Substitutions in a minibinder against arsenate reductase

The target is arsenate reductase (glutaredoxin) from Campylobacterales.

Target sequence: MSTIEIWHNNRCSKSRAAFNYLKEHDYSIVVREYLKELPSREELQLVLTKLNSKPSEIIRKKEKLFRELNLKDASEEELLEAMIKHPKLIERPIVVRADRAIIARPLELIEEIL

Starting binder sequence: SNMSHAEKLKKLLALIDEADDLLEQAGPNKKDAAKLIKIAGKIKVLYDEVIKDATPKERKFLNLEYFNFMYEYDKYIKEVNQ

The two are predicted to dock like this:
């Protein structure tokens, strides 16, 4: 049974809902607290590959910091750098299983990786 | 009135998503609290409408999202009122 990693923000109700779903169904869970132990460039690039996504597709555009940093016209590389420096810009929750990942927004998408 | 169940459910999930972001960023100030009270009111009304016709699967996922939001919302409001 493969382990499920969740990039978890306990202050986010969607992230908590995803965690509670995994716990209720007895999945083996590893909690990645990406706001406490900041992801490296390599780690973030790996999860983007598993998501099959570009930085622009996972950055939180409605987060206040996105506007404060003037990221609207930023390149994909600039968006990647912004997320490395400011992990709260990363959309959550990311659910990772083996070589695949999804963002569980809406929560029902979590079933696609289980 | 004229919205289908599917449209109501989609709107409700979008409101919860918006409210979740607002709650994460909310400070202990009157403006943030008022904004959250307003959207939470809309969420509660639409939840009561949607849940009546929800399939078992819809109910399971909706309740996880709704009650996790409401738990954090209630906690925030209590803290602001202290």
């Amino acid at each position: 049974m493969s382990t499920i990693e969740i990039w978890h923000n306990n202050r986010c109700s969607k992230s908590r809902a995803a965690f509670n779903y995994l716990k209720e169904h007895d999945y083996s869970i590893v909690v990645r607290e990406y706001l406490k132990e900041l992801p490296s460039r390599e780690e973030l690039q790996l999860v983007l590959t598993k998501l099959n996504s570009k930085p622009s597709e996972i950055i939180r555009k409605k987060e206040k910091l996105f506007r404060e940093l003037n990221l609207k016209d930023a390149s994909e590389e600039e968006l990647l750098e912004a997320m490395i420096k400011h992990p709260k810009l990363i959309e959550r929750p990311i659910v990772v299983r083996a070589d695949r990942a999804i963002i569980a927004r809406p929560l029902e998408l979590i079933e696609e990786i289980l | 009135s004229n919205m289908s169940h599917a449209e109501k459910l989609k709107k409700l999930l979008a409101l919860i998503d918006e409210a979740d972001d607002l709650l994460e960023q909310a400070g202990p100030n009157k403006k943030d609290a008022a904004k959250l009270i307003k959207i939470a009111g809309k969420i509660k009304v639409l939840y009561d409408e949607v849940i009546k016709d929800a399939t078992p699967k819809e109910r399971k996922f909706l309740n996880l999202e709704y009650f996790n939001f409401m738990y954090e919302y209630d906690k925030y409001i209590k803290e602001v009122n202290q």

All structures and binding effects described here are computed predictions, not measurements.

(1) The first mutant changes binder Glu72 to Leu in helix 3, where the glutamate forms a salt bridge with target Arg16. Predicted binding is greatly improved, and the mutant becomes the incumbent, the design to beat. Leu72 still lies against Arg16 and also reaches target Cys12 and Ser13, suggesting that nonpolar coverage of this patch is worth more than the charge pair.

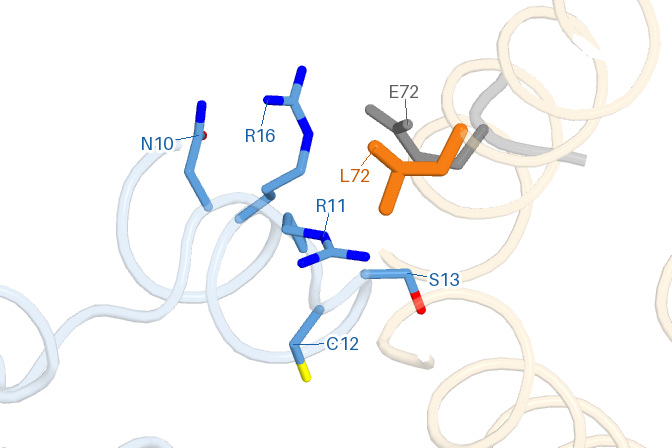
Glu72 to Leu near target Cys12, Ser13 and Arg16, with the old side chain gray, the new one orange and target residues blue. In every panel, a dashed line is a polar contact in that particular model; the description keeps to bonds found in a majority of the models.

(2) Leu13 to Arg and Asp21 to Glu both alter binder helix 1. Leu13 grazes target Pro106, and Asp21 pairs with target Arg60 and Arg92. The mutant scores above the incumbent and replaces it. Arg13 gains a salt bridge to target Glu108, while Glu21 keeps both arginine partners despite approaching the like-charged target Glu63. The added bridge may explain the gain, but neither substitution is tested alone.

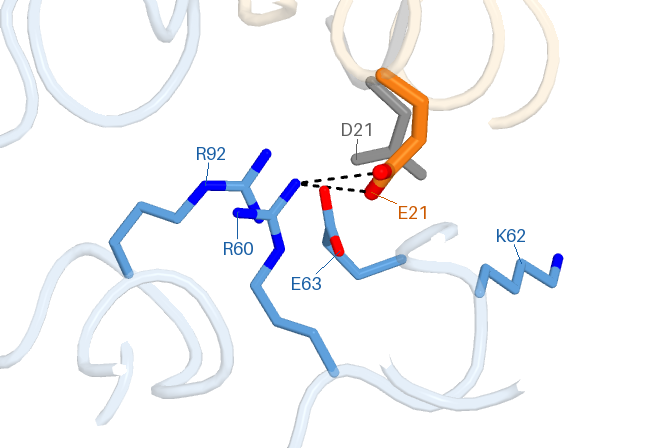
Asp21 to Glu beside target Arg60, Glu63 and Arg92.

(3) Leu62 to Val shortens a helix 3 side chain that has no stable contact with the target. Predicted binding is essentially unchanged, and the incumbent stays. Valine also lacks a partner, which probably explains the tolerance.

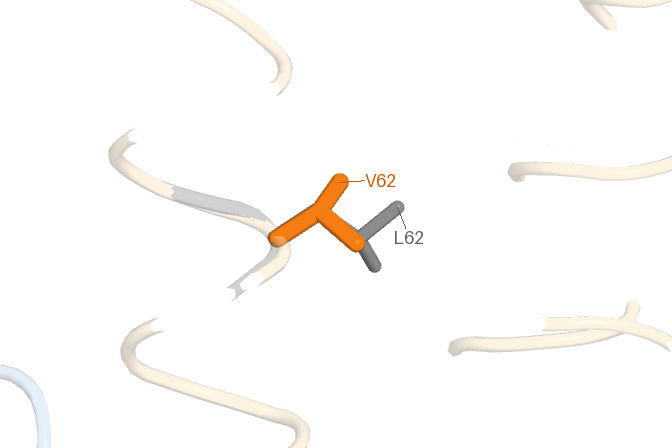
Leu62 to Val, with no target residue near enough to be drawn.

(4) Leu64 to Lys is combined with Asn68 to Tyr in helix 3. Leu64 rests on target Ala17, Tyr21 and Leu107, while Asn68 contacts target Ser13 and hydrogen-bonds to Arg16 and Asn20. The pair is predicted to be strongly deleterious and is discarded. Lys64 keeps the packing and pairs with target Glu24, but Tyr68 loses the hydrogen bond to Arg16. A charge on a nonpolar patch, a bulky ring in a small polar site, or both could be responsible.

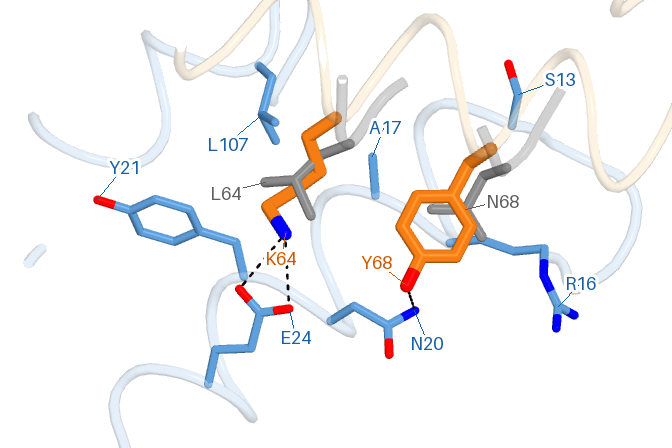
Leu64 to Lys and Asn68 to Tyr against target Arg16, Asn20, Tyr21 and Glu24.

(5) Glu65 to Tyr replaces the helix 3 salt-bridge partner of target Lys14. This mutant scores below the incumbent. The tyrosine lies against target Lys14 and Leu107 and hydrogen-bonds to Glu108 and the Leu107 backbone, but these additions apparently do not repay the lost charge pair.

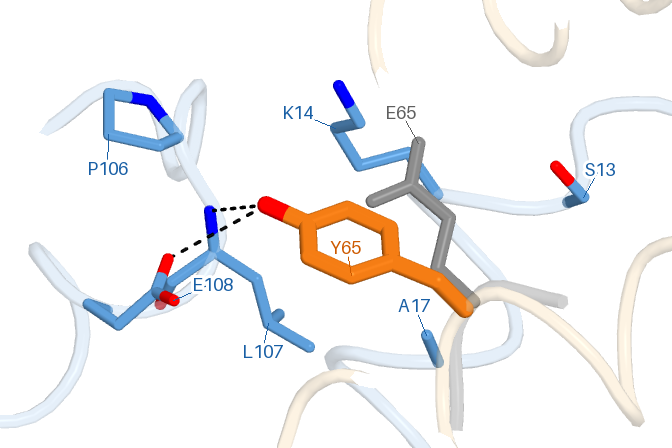
Glu65 to Tyr near target Lys14, Leu107 and Glu108.

(6) Asp17 to Trp in helix 1 accompanies Phe61 to Tyr in helix 3. Asp17 forms salt bridges with target Lys14 and Arg105, and Phe61 sits among target Tyr21, Leu107, Glu108, Ile110 and Glu111. Predicted binding is sharply reduced. Trp17 only brushes Arg105, while Tyr61 gains a hydrogen bond to Glu111 and loses Ile110. The missing salt bridges are a plausible cause, although the added hydroxyl may also contribute.

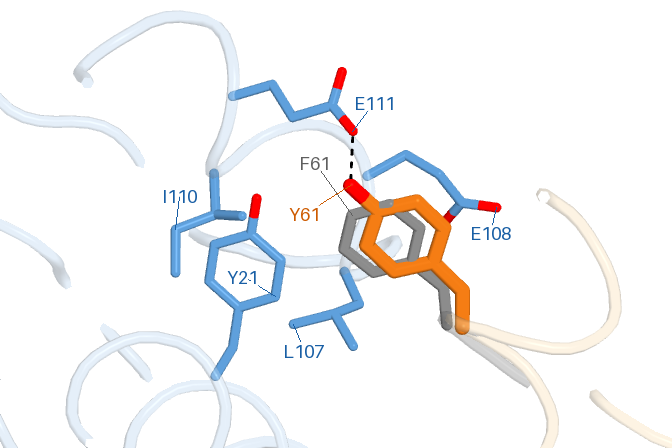
Phe61 to Tyr among target Tyr21, Leu107, Ile110 and Glu111.

(7) Asn68 to Asp puts an acid in place of the amide that hydrogen-bonds to target Arg16 and Asn20. The mutant scores far below the incumbent. Asp68 forms a salt bridge with Arg16, keeps the Asn20 bond and adds one to the target Ala17 backbone, so its contacts do not explain the result. One possibility is the cost of stripping water from a charged group.

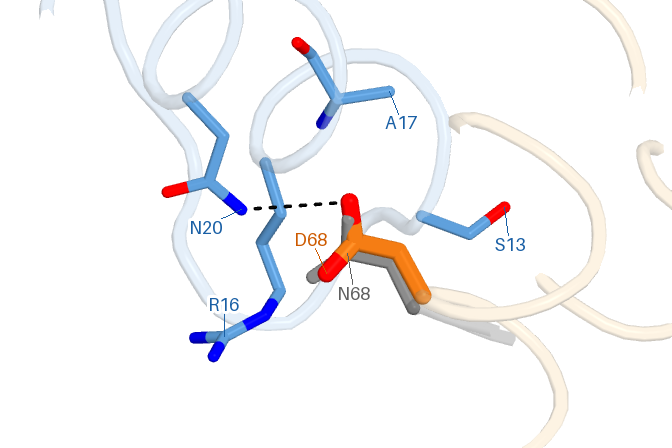
Asn68 to Asp beside target Ser13, Arg16, Ala17 and Asn20.

(8) Glu65 to Ser and Tyr71 to Ala shorten helix 3 side chains that respectively pair with target Lys14 and lean on target Arg16. Together they are predicted to be deleterious. Ser65 makes only glancing contacts, Ala71 has no lasting partner, and binder Asn68 loses its hydrogen bond to Arg16. The smaller residues seem to surrender useful interactions, though their separate costs are unknown.

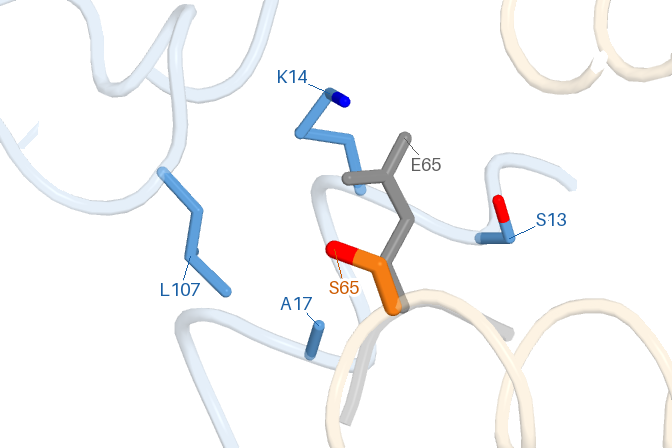
Glu65 to Ser near target Lys14, Ala17 and Leu107.

(9) Phe69 to Ser removes a helix 3 ring in marginal contact with target Ser13. Predicted binding is reduced. Ser69 hydrogen-bonds to that serine, but elsewhere binder Asp17 loses its bridge to target Lys14, and binder Leu64 leaves target Ala17. The ring may help position the binder's helices despite its small direct role.

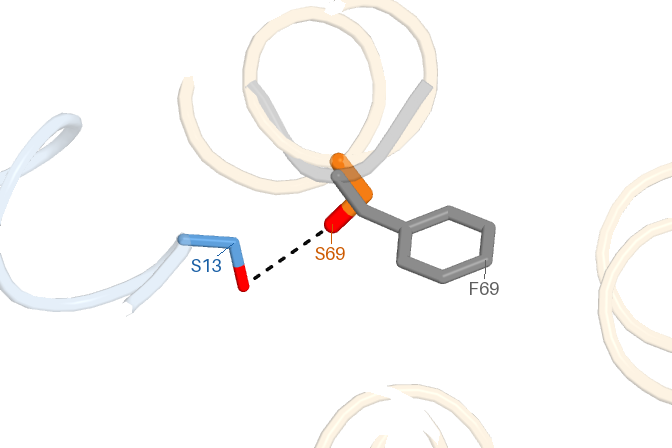
Phe69 to Ser next to target Ser13.

(10) Lys57 to Leu and Leu64 to Glu both fall in helix 3. Lys57 pairs with target Glu111, and Leu64 covers target Ala17, Tyr21 and Leu107. The mutant scores below the incumbent. Leu57 cannot form the salt bridge, while Glu64 hydrogen-bonds to target Asn20 but leaves Tyr21 and Leu107 and sits near target Glu24. Lost attraction, reduced packing and charge repulsion may all contribute.

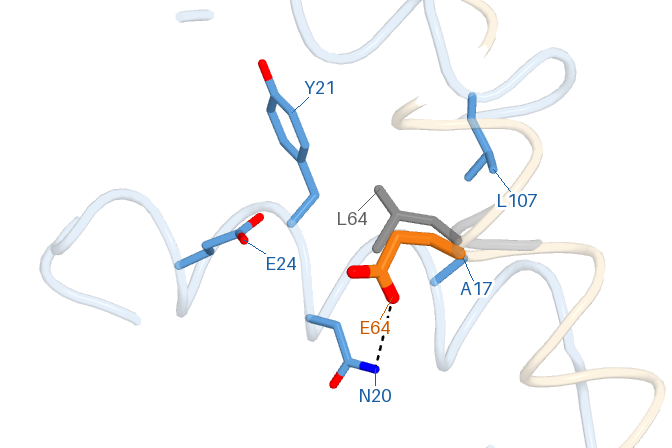
Leu64 to Glu near target Ala17, Asn20, Tyr21 and Glu24.

(11) Gln25 to Asp changes a binder loop residue that hydrogen-bonds to target Glu63, and Pro56 to Gly changes a helix 3 residue with no persistent target contact. The combination is predicted to be neutral and is not retained. Asp25 has a backbone hydrogen bond to target Arg11 but places its charge near Glu63. The side-chain bond from Gln25 appears dispensable, unless the substitutions offset each other.

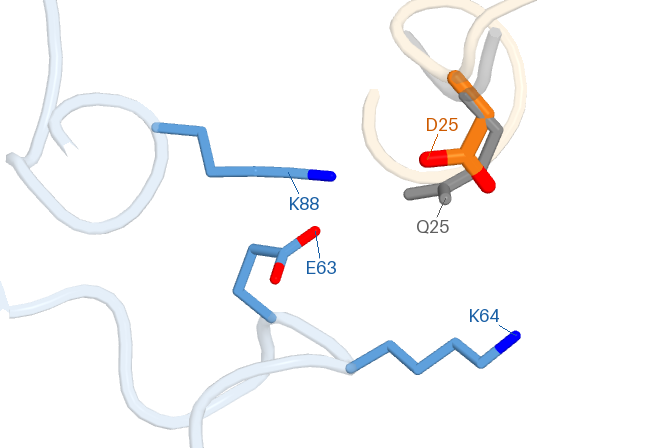
Gln25 to Asp near target Glu63, Lys64 and Lys88.

(12) Leu64 to Val trims the side chain lying on target Ala17, Tyr21 and Leu107. The mutant scores about level with the incumbent, which is kept. Val64 no longer reaches Tyr21 but holds Ala17 and Leu107, suggesting that a smaller nonpolar residue suffices.

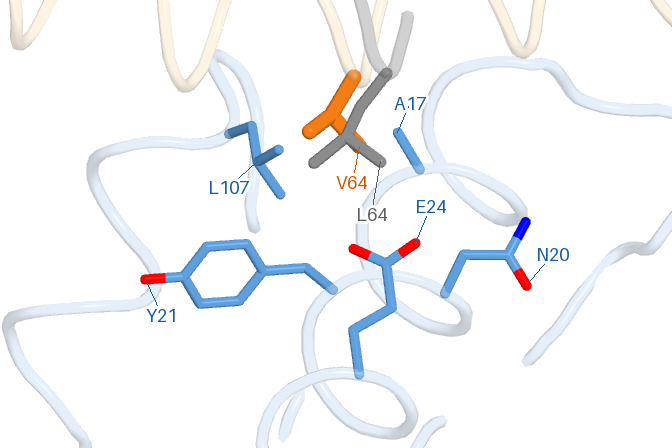
Leu64 to Val with target Ala17, Tyr21 and Leu107.

(13) Asp20 to Leu and Glu24 to Gln neutralize two acids on binder helix 1. Asp20 contacts target Cys12 and hydrogen-bonds to the side chain and backbone of target Ser13. Binder Glu24 pairs with target Arg60 and Arg92, hydrogen-bonds to Asn9 and touches Arg11 and Cys12. Predicted binding is greatly reduced. The mutant cannot be placed reliably on the target, so its contacts are unknown. One or both acids probably anchor the binder on this positively charged surface.

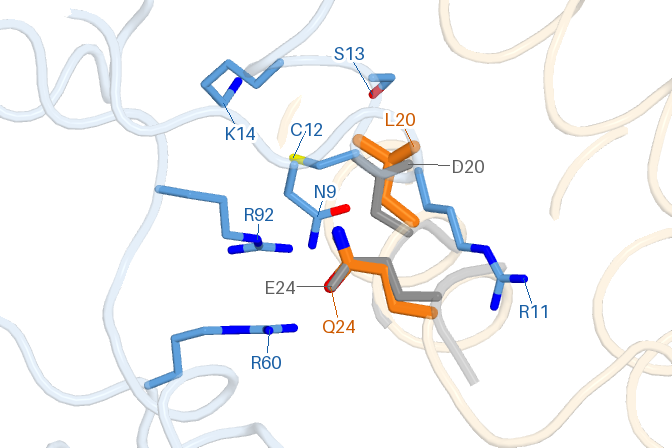
Asp20 to Leu and Glu24 to Gln, overlaid on the incumbent's pose, with target Asn9, Ser13, Arg60 and Arg92.

(14) Leu64 to Arg introduces a long, basic side chain where leucine meets target Ala17, Tyr21 and Leu107. The substitution is predicted to be deleterious. Arg64 gains a salt bridge to target Glu24 but loses Ala17. Taken with the lysine, glutamate and valine mutants, this suggests that the site prefers a nonpolar residue even when a charge partner is within reach.

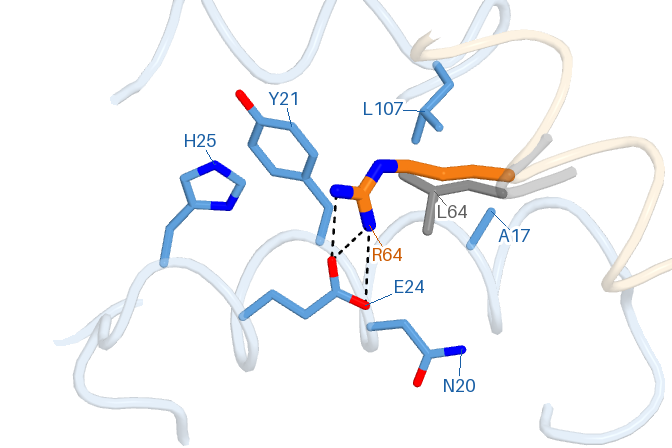
Leu64 to Arg near target Ala17, Tyr21, Glu24 and Leu107.

(15) Leu23 to Phe in helix 1 is paired with Tyr66 to Phe in helix 3. Leu23 only skims target Arg11, and Tyr66 has no consistent target contact. Predicted binding is improved, and this mutant becomes the incumbent. Phe23 makes a backbone hydrogen bond to Arg11, binder Glu24 settles against target Asn9, and Phe66 remains without a target partner. Since neither ring gains clear packing against the target, the benefit may be indirect and could come from either substitution.

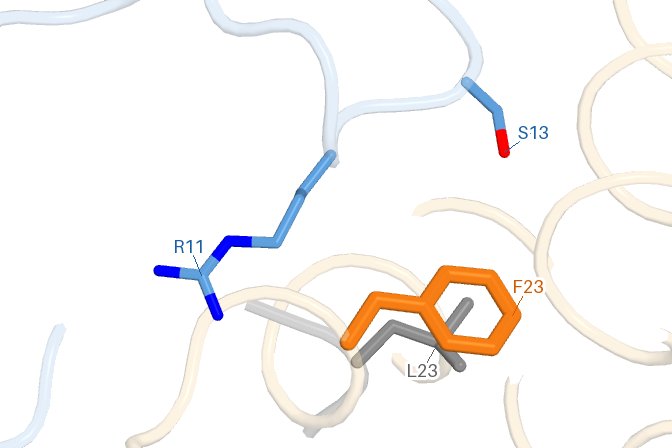
Leu23 to Phe beside target Arg11 and Ser13.

(16) The next mutant carries Glu24 to Tyr and Phe69 to Gln. Binder Glu24 engages target Asn9, Arg11, Arg60 and Arg92, whereas Phe69 lightly touches target Ser13. It scores far below the incumbent. Tyr24 exchanges that whole network for contact with target Lys88, and Gln69 rests on Ser13. Loss of the acid is the likely main cost, although removing the Phe69 ring is also unfavorable in mutant 9.

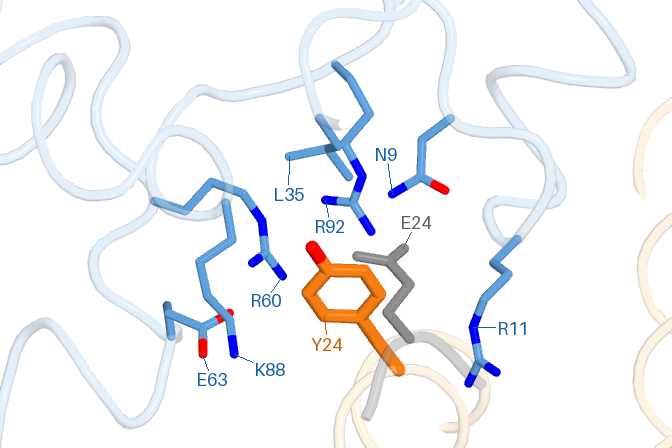
Glu24 to Tyr among target Asn9, Arg11, Arg60, Lys88 and Arg92.

(17) Glu21 to Thr comes with the reversion Phe23 to Leu. Glu21 bridges to target Arg60 and Arg92, and the Phe23 backbone bonds to target Arg11. Predicted binding is reduced. Thr21 scarcely reaches Arg60, and Leu23 returns to faint contact with Arg11. Weaker charge pairing and a looser fit at Arg11 are both plausible causes.

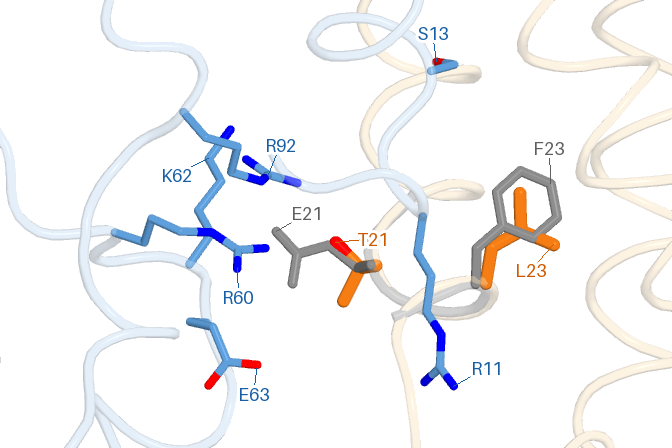
Glu21 to Thr and Phe23 to Leu near target Arg11, Arg60 and Arg92.

(18) Asp20 to Glu lengthens the acid at target Cys12 and Ser13, and Lys57 to Glu reverses the charge paired with target Glu111. The mutant scores below the incumbent. Glu20 keeps the aspartate's contacts and adds salt bridges to target Arg92 and Arg105, but binder Glu21 loses Arg92 and Glu57 no longer pairs with Glu111. The charge reversal may outweigh any gain, or the longer acid may compete with its neighbor.

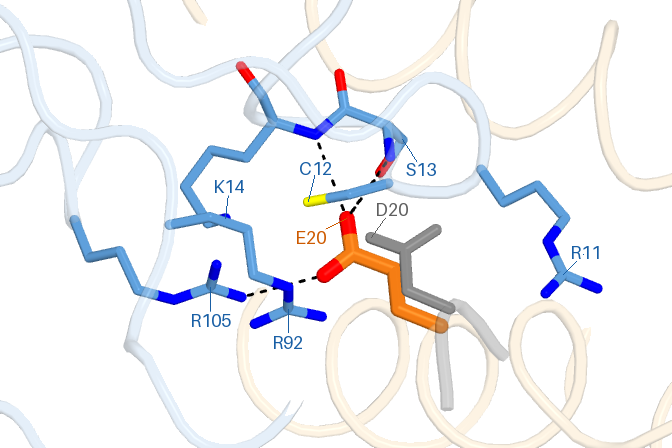
Asp20 to Glu beside target Cys12, Ser13, Arg92 and Arg105.

The best design overall is mutant 15, which scores far above the starting binder and has a confidently predicted interface. It carries Leu13 to Arg, Asp21 to Glu, Leu23 to Phe, Tyr66 to Phe and Glu72 to Leu.

Final binder sequence: SNMSHAEKLKKLRALIDEADELFEQAGPNKKDAAKLIKIAGKIKVLYDEVIKDATPKERKFLNLEFFNFMYLYDKYIKEVNQ

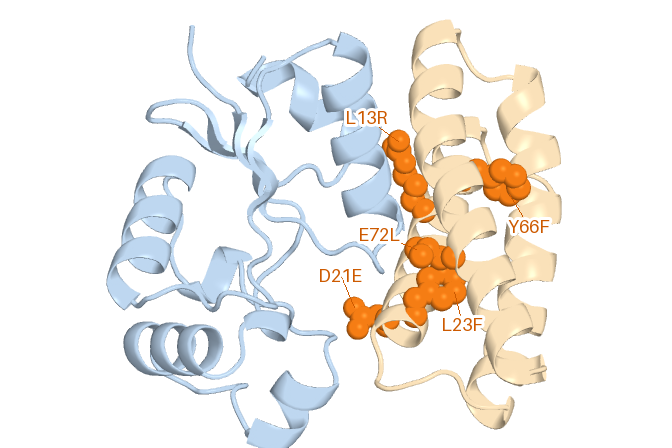
The final complex, with the target pale blue, the binder pale orange and side chains that differ from the start as orange spheres.

The predictions favor a binder with an acidic helix 1 and a helix 3 that mixes nonpolar packing with selected polar contacts. On helix 1, Asp17, Glu21 and Glu24 meet the target's Arg105, Arg60 and Arg92, while Asp20 hydrogen-bonds to target Ser13. Every mutant that removes one or more of these charges scores lower, although each contains a second substitution. Arg13, facing target Glu108, is favored jointly with Glu21, as is Phe23 with Phe66.

On helix 3, the clearest predicted gain is leucine at position 72, against target Cys12, Ser13 and Arg16. The favored designs also keep Phe61 and an aliphatic residue at 64 over the target's Ala17, Tyr21 and Leu107 patch, and a neutral amide at 68 beside target Arg16 and Asn20. Binder Glu65 and Lys57 complement target Lys14 and Glu111, and the rings at 69 and 71 are retained. The predictions argue against removing the helix 1 acids, putting charge at 64 or 68, or replacing Glu65 with an uncharged residue. Even an added salt bridge or hydrogen bond can accompany weaker predicted binding.